User: The target is mitochondrial ribosomal protein S6 from Polytomella. Where does this minibinder sit on it?

Target: MPLYELLCLVKPLAKPEVATLMKGVGQRVLSKGGFITEVQSYGEQQLAYDIRRPFERYPSAHIFKMEFAAPTDSVAPLINDFKINEKFLRWVILKRPTYKRTIEELMEEVKAQENEEAKATQSA

Starting binder: MPRYSEEELEVLLDLFKEQLAALRKLLEEARQNGSSAPGFRAHYRFLIRELDRVARRVDDSEAYAELRRMKEEAKDLFDEFEKERSQ

This is the structural model for those sequences.
């Protein structure tokens, strides 16, 4: 089973509500026969650039990381869960590199994924 | 290296409970269907390793005791699995 690093940016909700979101991600991984190997919360962080929604801007987000092992076919359903839940603002899932990425490196991957998704939308 | 926050520990403990339940379910499936229970040993090894790793980074005595209890249950499930395979 491949190993993954997941970074999530969620609305700056109260800690119990964020814990519920983290548990939900973990439960999805476990339901596919995966394993959780690490959980890390970075708390509420000020963002270099606001995350924008039609009626709201988010100058901060609660950021957490999860490391996990899971079947490759479990990744797409997990991404869909993020897409349909408005509390998830941004995310990136990467296969674990030979070294662990810093939060700064993971945020660069979030921005890179955003650019690719914007290009794909324009091609429609 | 850094110790777990209260938030991180709450999440980890709940997810460990679910991983232990999944291990228990794998054993029950092997009993009912005569299956080889593929992945039982791998699941056990991961769970024990992660329980031990987390326990080294926990200051709270209640959380530590809960991690120890889960480790003991996982070991009991493993012993049952190995005994049934040898019989």
């Amino acid at each position: 089973m491949p190993l993954y690093e997941l970074l999530c940016l969620v609305k700056p909700l109260a800690k119990p509500e964020v814990a519920t979101l983290m548990k939900g991600v973990g439960q999805r991984v476990l339901s596919k026969g995966g394993f959780i190997t690490e959980v890390q919360s970075y708390g509420e962080q000020q963002l270099a650039y606001d995350i924008r929604r039609p009626f709201e801007r988010y100058p901060s987000a609660h950021i957490f990381k999860m490391e996990f092992a899971a079947p490759t076919d479990s990744v797409a359903p997990l991404i869909n869960d993020f897409k349909i839940n408005e509390k998830f603002l941004r995310w990136v899932i990467l296969k674990r590199p030979t070294y662990k990425r810093t939060i700064e490196e993971l945020m660069e991957e979030v921005k890179a994924q955003e650019n690719e998704e914007a290009k794909a939308t324009q091609s429609a | 290296m850094p110790r777990y926050s209260e938030e991180e520990l709450e999440v980890l403990l709940d997810l460990f409970k679910e991983q232990l339940a999944a291990l228990r379910k794998l054993l029950e499936e092997a009993r009912q269907n005569g299956s080889s229970a593929p992945g039982f040993r791998a699941h056990y090894r991961f769970l024990i390793r992660e329980l031990d790793r987390v326990a080294r980074r926990v200051d709270d005595s209640e959380a530590y005791a809960e991690l120890r209890r889960m480790k003991e249950e996982a070991k009991d499930l493993f012993d049952e699995f190995e005994k049934e395979r040898s019989q």

Model: It covers a target helix bearing Met22, Lys23 and Leu30, and the strand from Phe35 to Ser41. Binder helix 1 lies across both, while helix 2 meets the strand. All structures and outcomes here are computed, not measured.

User: The first round tries Leu15Val in binder helix 1, where leucine rests against target Gly26 and Ile36. What happens?

Model: Predicted affinity falls. No reliable placement emerges for the binder, so one can only infer that valine is too short to fill the space over the glycine.

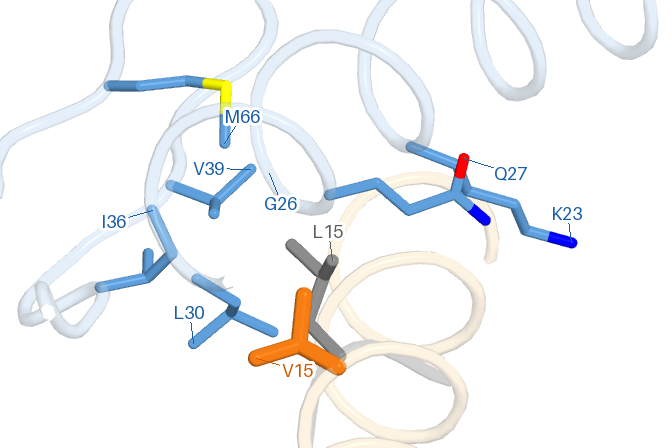
Leu15Val near target Gly26, Leu30 and Ile36, with the old side chain gray, the new orange and target residues blue. Dashes in these pictures mark polar contacts in a single prediction; the text counts only contacts that most of the models share.

User: Binder Gln19 touches target Leu30 and hydrogen-bonds to the Ile36 backbone. What about Gln19Ile?

Model: It is far inferior by the score, and the binding pose is uncertain. Isoleucine's side chain cannot form that hydrogen bond, and this spot may prefer a polar group.

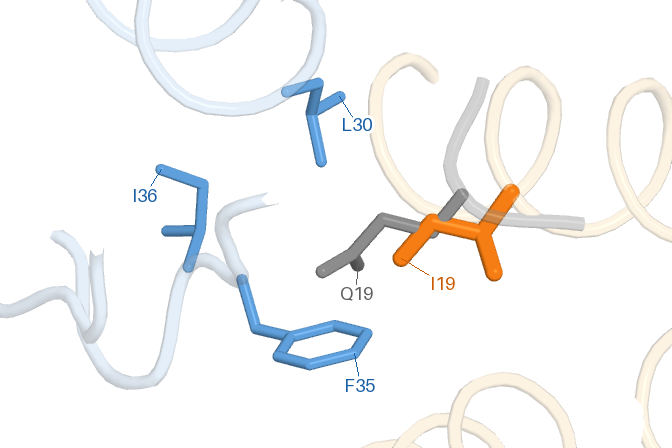
Gln19Ile beside target Leu30, Phe35 and Ile36.

User: And Leu12Ala, where the binder's leucine contacts target Val39?

Model: That is a predicted loss, so the starting sequence remains the working design. There is no dependable pose to inspect, but alanine probably buries too little surface.

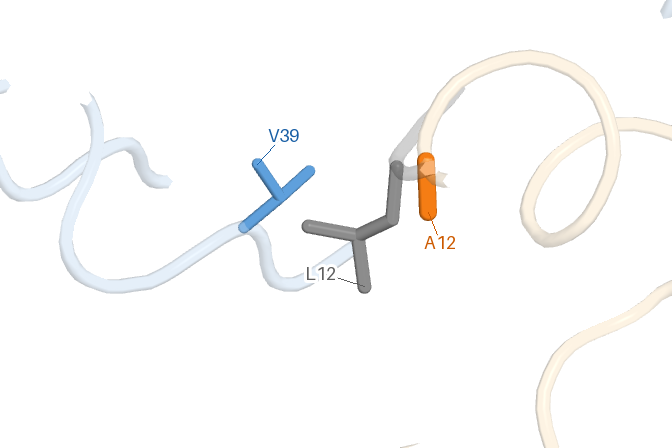
Leu12Ala beside target Val39.

User: In binder helix 2, Glu50 lies against target Thr37. How does Glu50Trp fare?

Model: Predicted affinity rises sharply, and the substitution enters the working design. The binder shifts, with tryptophan covering target Ile36, Thr37, Glu38 and Val39. The broad ring likely buries more of the strand, and removing a negative charge near Glu38 may also help.

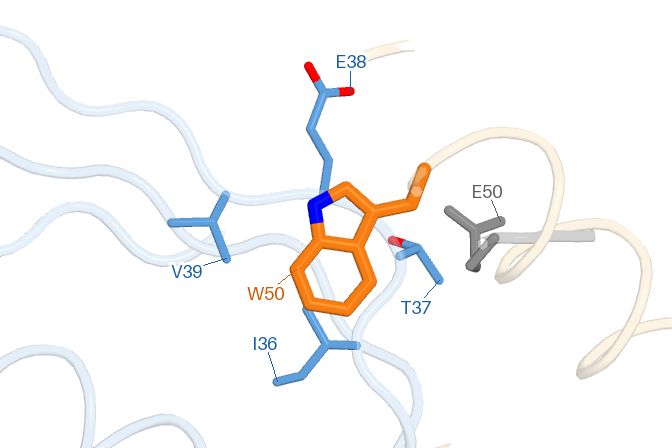
Glu50Trp with target Ile36 through Val39.

User: Binder Val11, in helix 1, nestles among target Ala19, Met22 and Lys23. What does Val11Leu do?

Model: It is computed to be unfavorable. Leucine keeps Met22 and Lys23 but loses Ala19, suggesting that compact valine fits better between the helices.

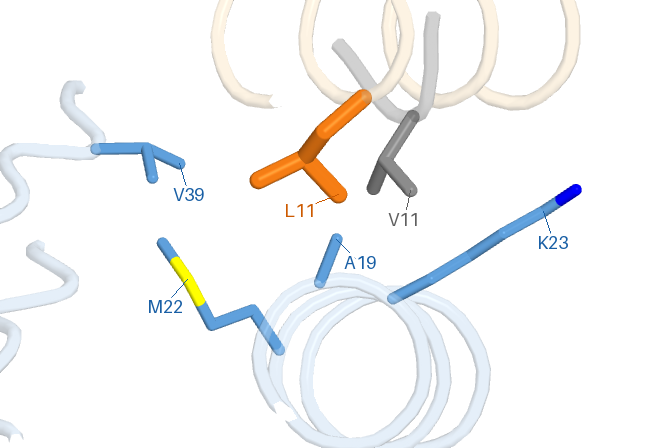
Val11Leu near target Ala19, Met22 and Lys23.

User: Binder Leu12 still touches target Val39. What about Leu12Trp?

Model: This is superior by the score and joins Trp50 in the working design. The pose moves, Trp12 spans target Ile36 through Val39, and binder Tyr4 and Glu7 gain hydrogen bonds to target Glu38 and Ser41, respectively. Wider coverage of the strand is a plausible reason.

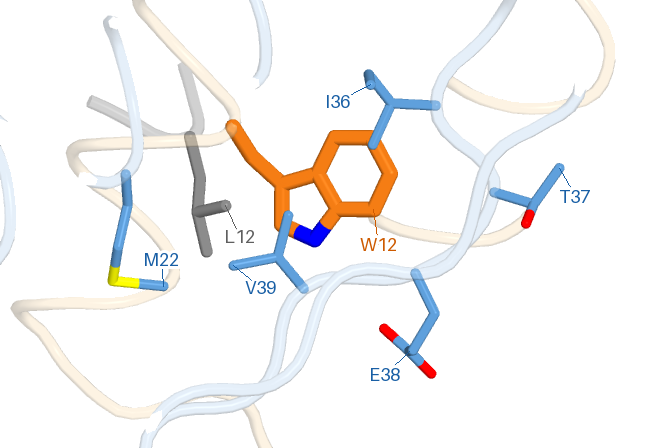
Leu12Trp with target Met22 and Ile36 through Val39.

User: His43, in binder helix 2, only grazes target Phe35. How does His43Pro compare?

Model: It brings a large predicted loss. Proline does contact Phe35, but the binder shifts and those Tyr4 and Glu7 bonds disappear. Lacking a backbone NH, proline may distort the helix.

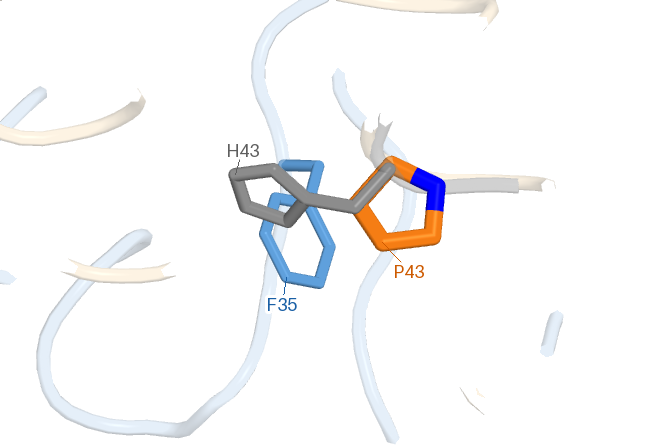
His43Pro by target Phe35, with the old binder laid onto the new pose.

User: Lys71, in binder helix 3, has no consistent contact with the target. What comes of Lys71Phe?

Model: Predicted affinity falls steeply. Phenylalanine finds no lasting contact either, yet the pose changes and the same two bonds are lost. Direct contacts don't explain this; altered packing within the binder is one possibility.

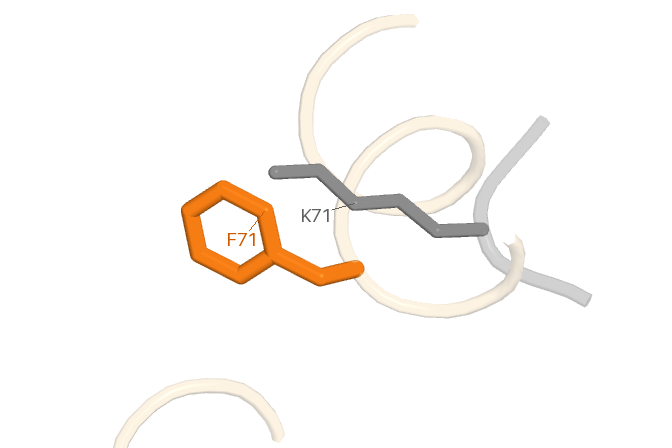
Lys71Phe, with no target residue close enough to draw.

User: Binder Trp12 covers target Ile36 through Val39. What does a round with Trp12Glu show?

Model: It is computed to be strongly unfavorable. Glutamate reaches only Val39, and the binder repositions, bringing its Trp50 onto Ile36 and Val39. Lost coverage and a negative charge near target Glu38 could both contribute.

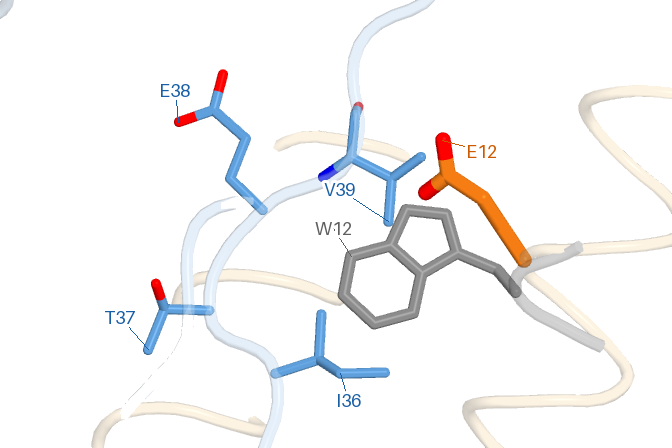
Trp12Glu with target Ile36 through Val39.

User: And Trp12Phe, replacing the same ring on that strand?

Model: It is inferior by the score, so Trp12 stays. In a shifted pose, phenylalanine touches target Met22 and Val39 but misses Ile36 through Glu38. Together with alanine, leucine and glutamate, this suggests the position rewards tryptophan's breadth beyond hydrophobicity alone.

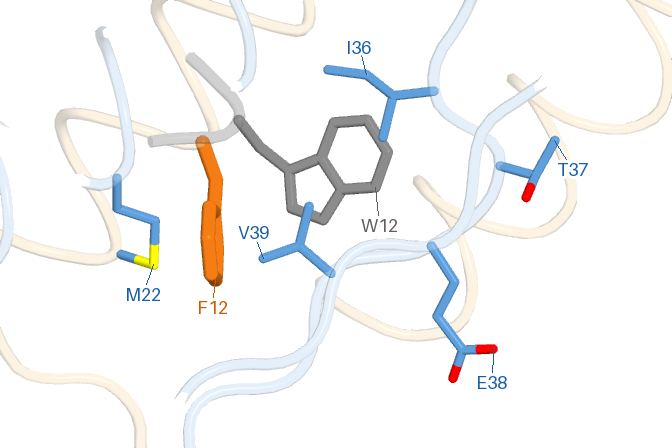
Trp12Phe with target Met22 and Ile36 through Val39.

User: Glu8, in binder helix 1, lies along target Val39, Gln40 and Ser41, hydrogen-bonding to the Ser41 backbone. What about Glu8Asn?

Model: The predicted loss is large. Asparagine touches only Ser41, without the backbone bond, and the binder moves. Its shorter side chain probably lacks the reach.

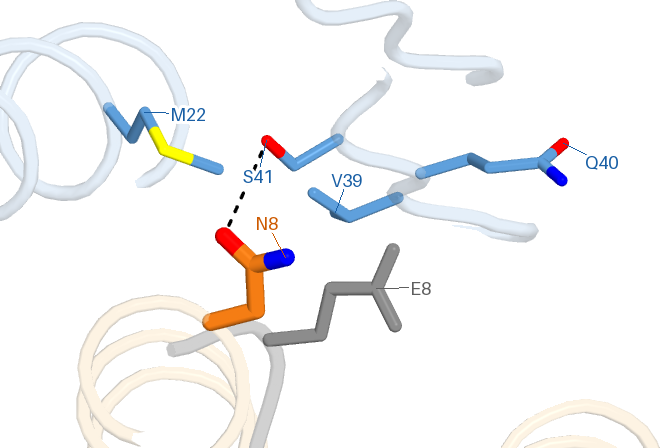
Glu8Asn near target Val39, Gln40 and Ser41.

User: Farther along that helix, binder Glu18 leans on target Gln27. How does Glu18Asp do?

Model: Predicted affinity falls. Aspartate trades the packing for a hydrogen bond to Gln27, and binder Asp14 gains a salt bridge to target Lys23. The longer side chain's packing may be worth more than these polar links.

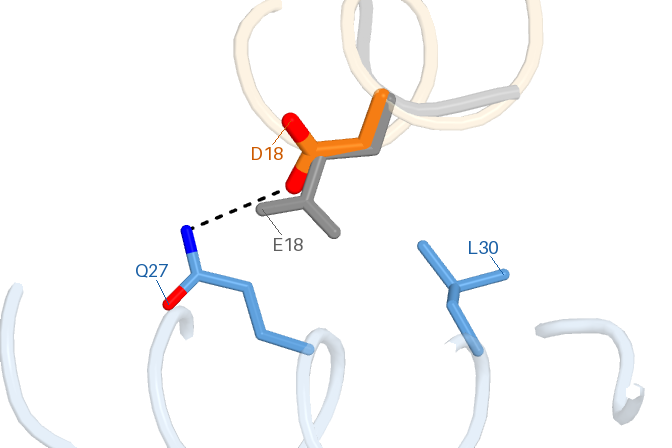
Glu18Asp by target Gln27 and Leu30, with the old binder laid onto the new pose.

User: Back at binder Glu8, with its hold on target Val39 through Ser41, what does Glu8Gln do?

Model: It is far inferior by the score. Glutamine still touches Val39 and Gln40, but hydrogen-bonds to Gln40 instead of the Ser41 backbone. Since its length matches glutamate's, reach alone cannot explain both amides; the carboxylate itself seems important.

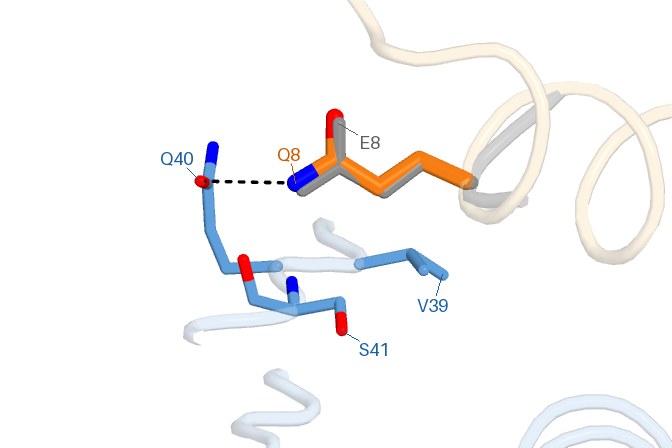
Glu8Gln near target Val39, Gln40 and Ser41.

User: Binder Gln19 now contacts just target Leu30. What happens with Gln19Glu?

Model: It gives a predicted gain and is carried into the working design. Glutamate keeps the Leu30 contact, while binder Asp14 gains a salt bridge to target Lys23 and binder His43 hydrogen-bonds to the target Gly33 backbone. The benefit may be indirect, though that salt bridge also appears in losing variants.

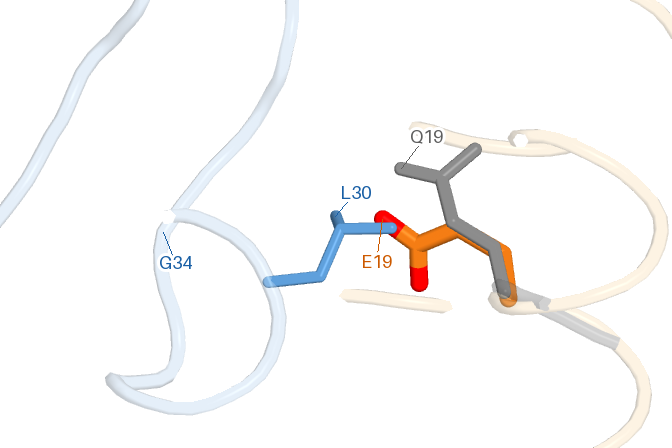
Gln19Glu by target Leu30 and Gly34, with the old binder laid onto the new pose.

User: Binder Trp50 now hydrogen-bonds to the target Thr37 backbone and sits against Thr37, Leu106, Met107 and Val110. What about Trp50Thr?

Model: That is computed to be highly unfavorable. Threonine merely brushes target Ile36, and binder His43 loses target Gly33. A small side chain apparently cannot bridge the strand and the target's C-terminal helix.

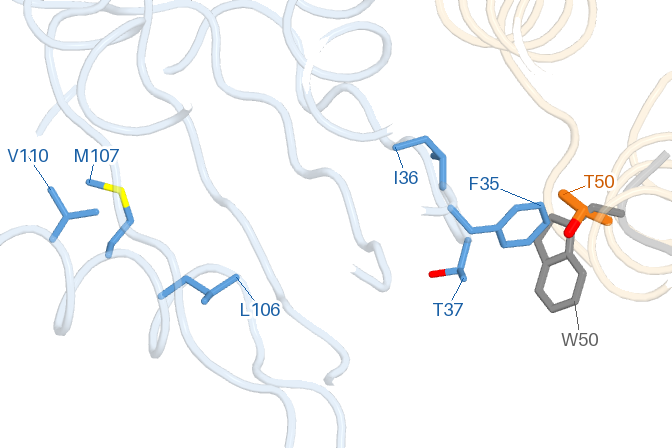
Trp50Thr near target Thr37, Leu106, Met107 and Val110.

User: Pro2, in the binder's opening loop, makes no persistent target contact. How does Pro2Arg fare?

Model: Predicted affinity is essentially unchanged, so Pro2 stays. Arginine forms a salt bridge with target Glu38, hydrogen-bonds to the Val39 backbone and touches Gln40, while binder Arg49 loses its packing against target Glu114. The cost of ordering a flexible end may offset the new contacts.

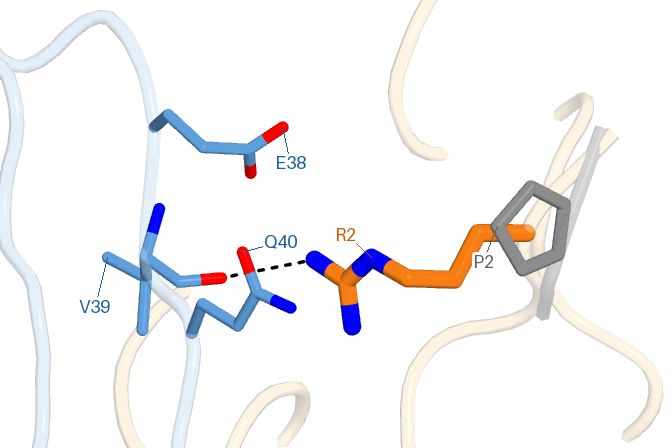
Pro2Arg near target Glu38, Val39 and Gln40.

User: Which design comes out best overall?

Model: The one carrying Leu12Trp, Gln19Glu and Glu50Trp. It is far superior to the start by the score, and its interface is predicted with confidence.

Final binder: MPRYSEEELEVWLDLFKEELAALRKLLEEARQNGSSAPGFRAHYRFLIRWLDRVARRVDDSEAYAELRRMKEEAKDLFDEFEKERSQ

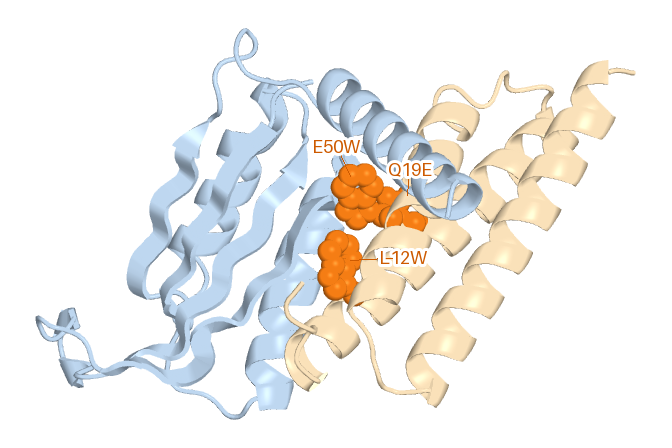
The final complex, with the target pale blue, the binder pale orange and the side chains changed from the start as orange spheres.

User: So what does this target want from a binder?

Model: The predictions favor two broad tryptophan rings: binder Trp12 over the target strand from Ile36 to Val39, and binder Trp50 between that strand and the C-terminal helix. Along binder helix 1, they favor glutamate at position 8 for the target Ser41 backbone, compact valine at 11, leucine at 15, and glutamates at 18 and 19 against target Gln27 and Leu30.

Other modelled contacts are untested by substitution. Binder Glu10 and Asp14 pair with target Lys23, binder Phe46 rests against target Phe35 and Met107, and binder Arg49, Arg56 and Arg57 meet target glutamates.

The predictions disfavor smaller side chains at binder positions 12, 15, 18 and 50, amides at 8, leucine at 11, isoleucine at 19, proline at 43 and phenylalanine at 71, even though that position lies away from the interface.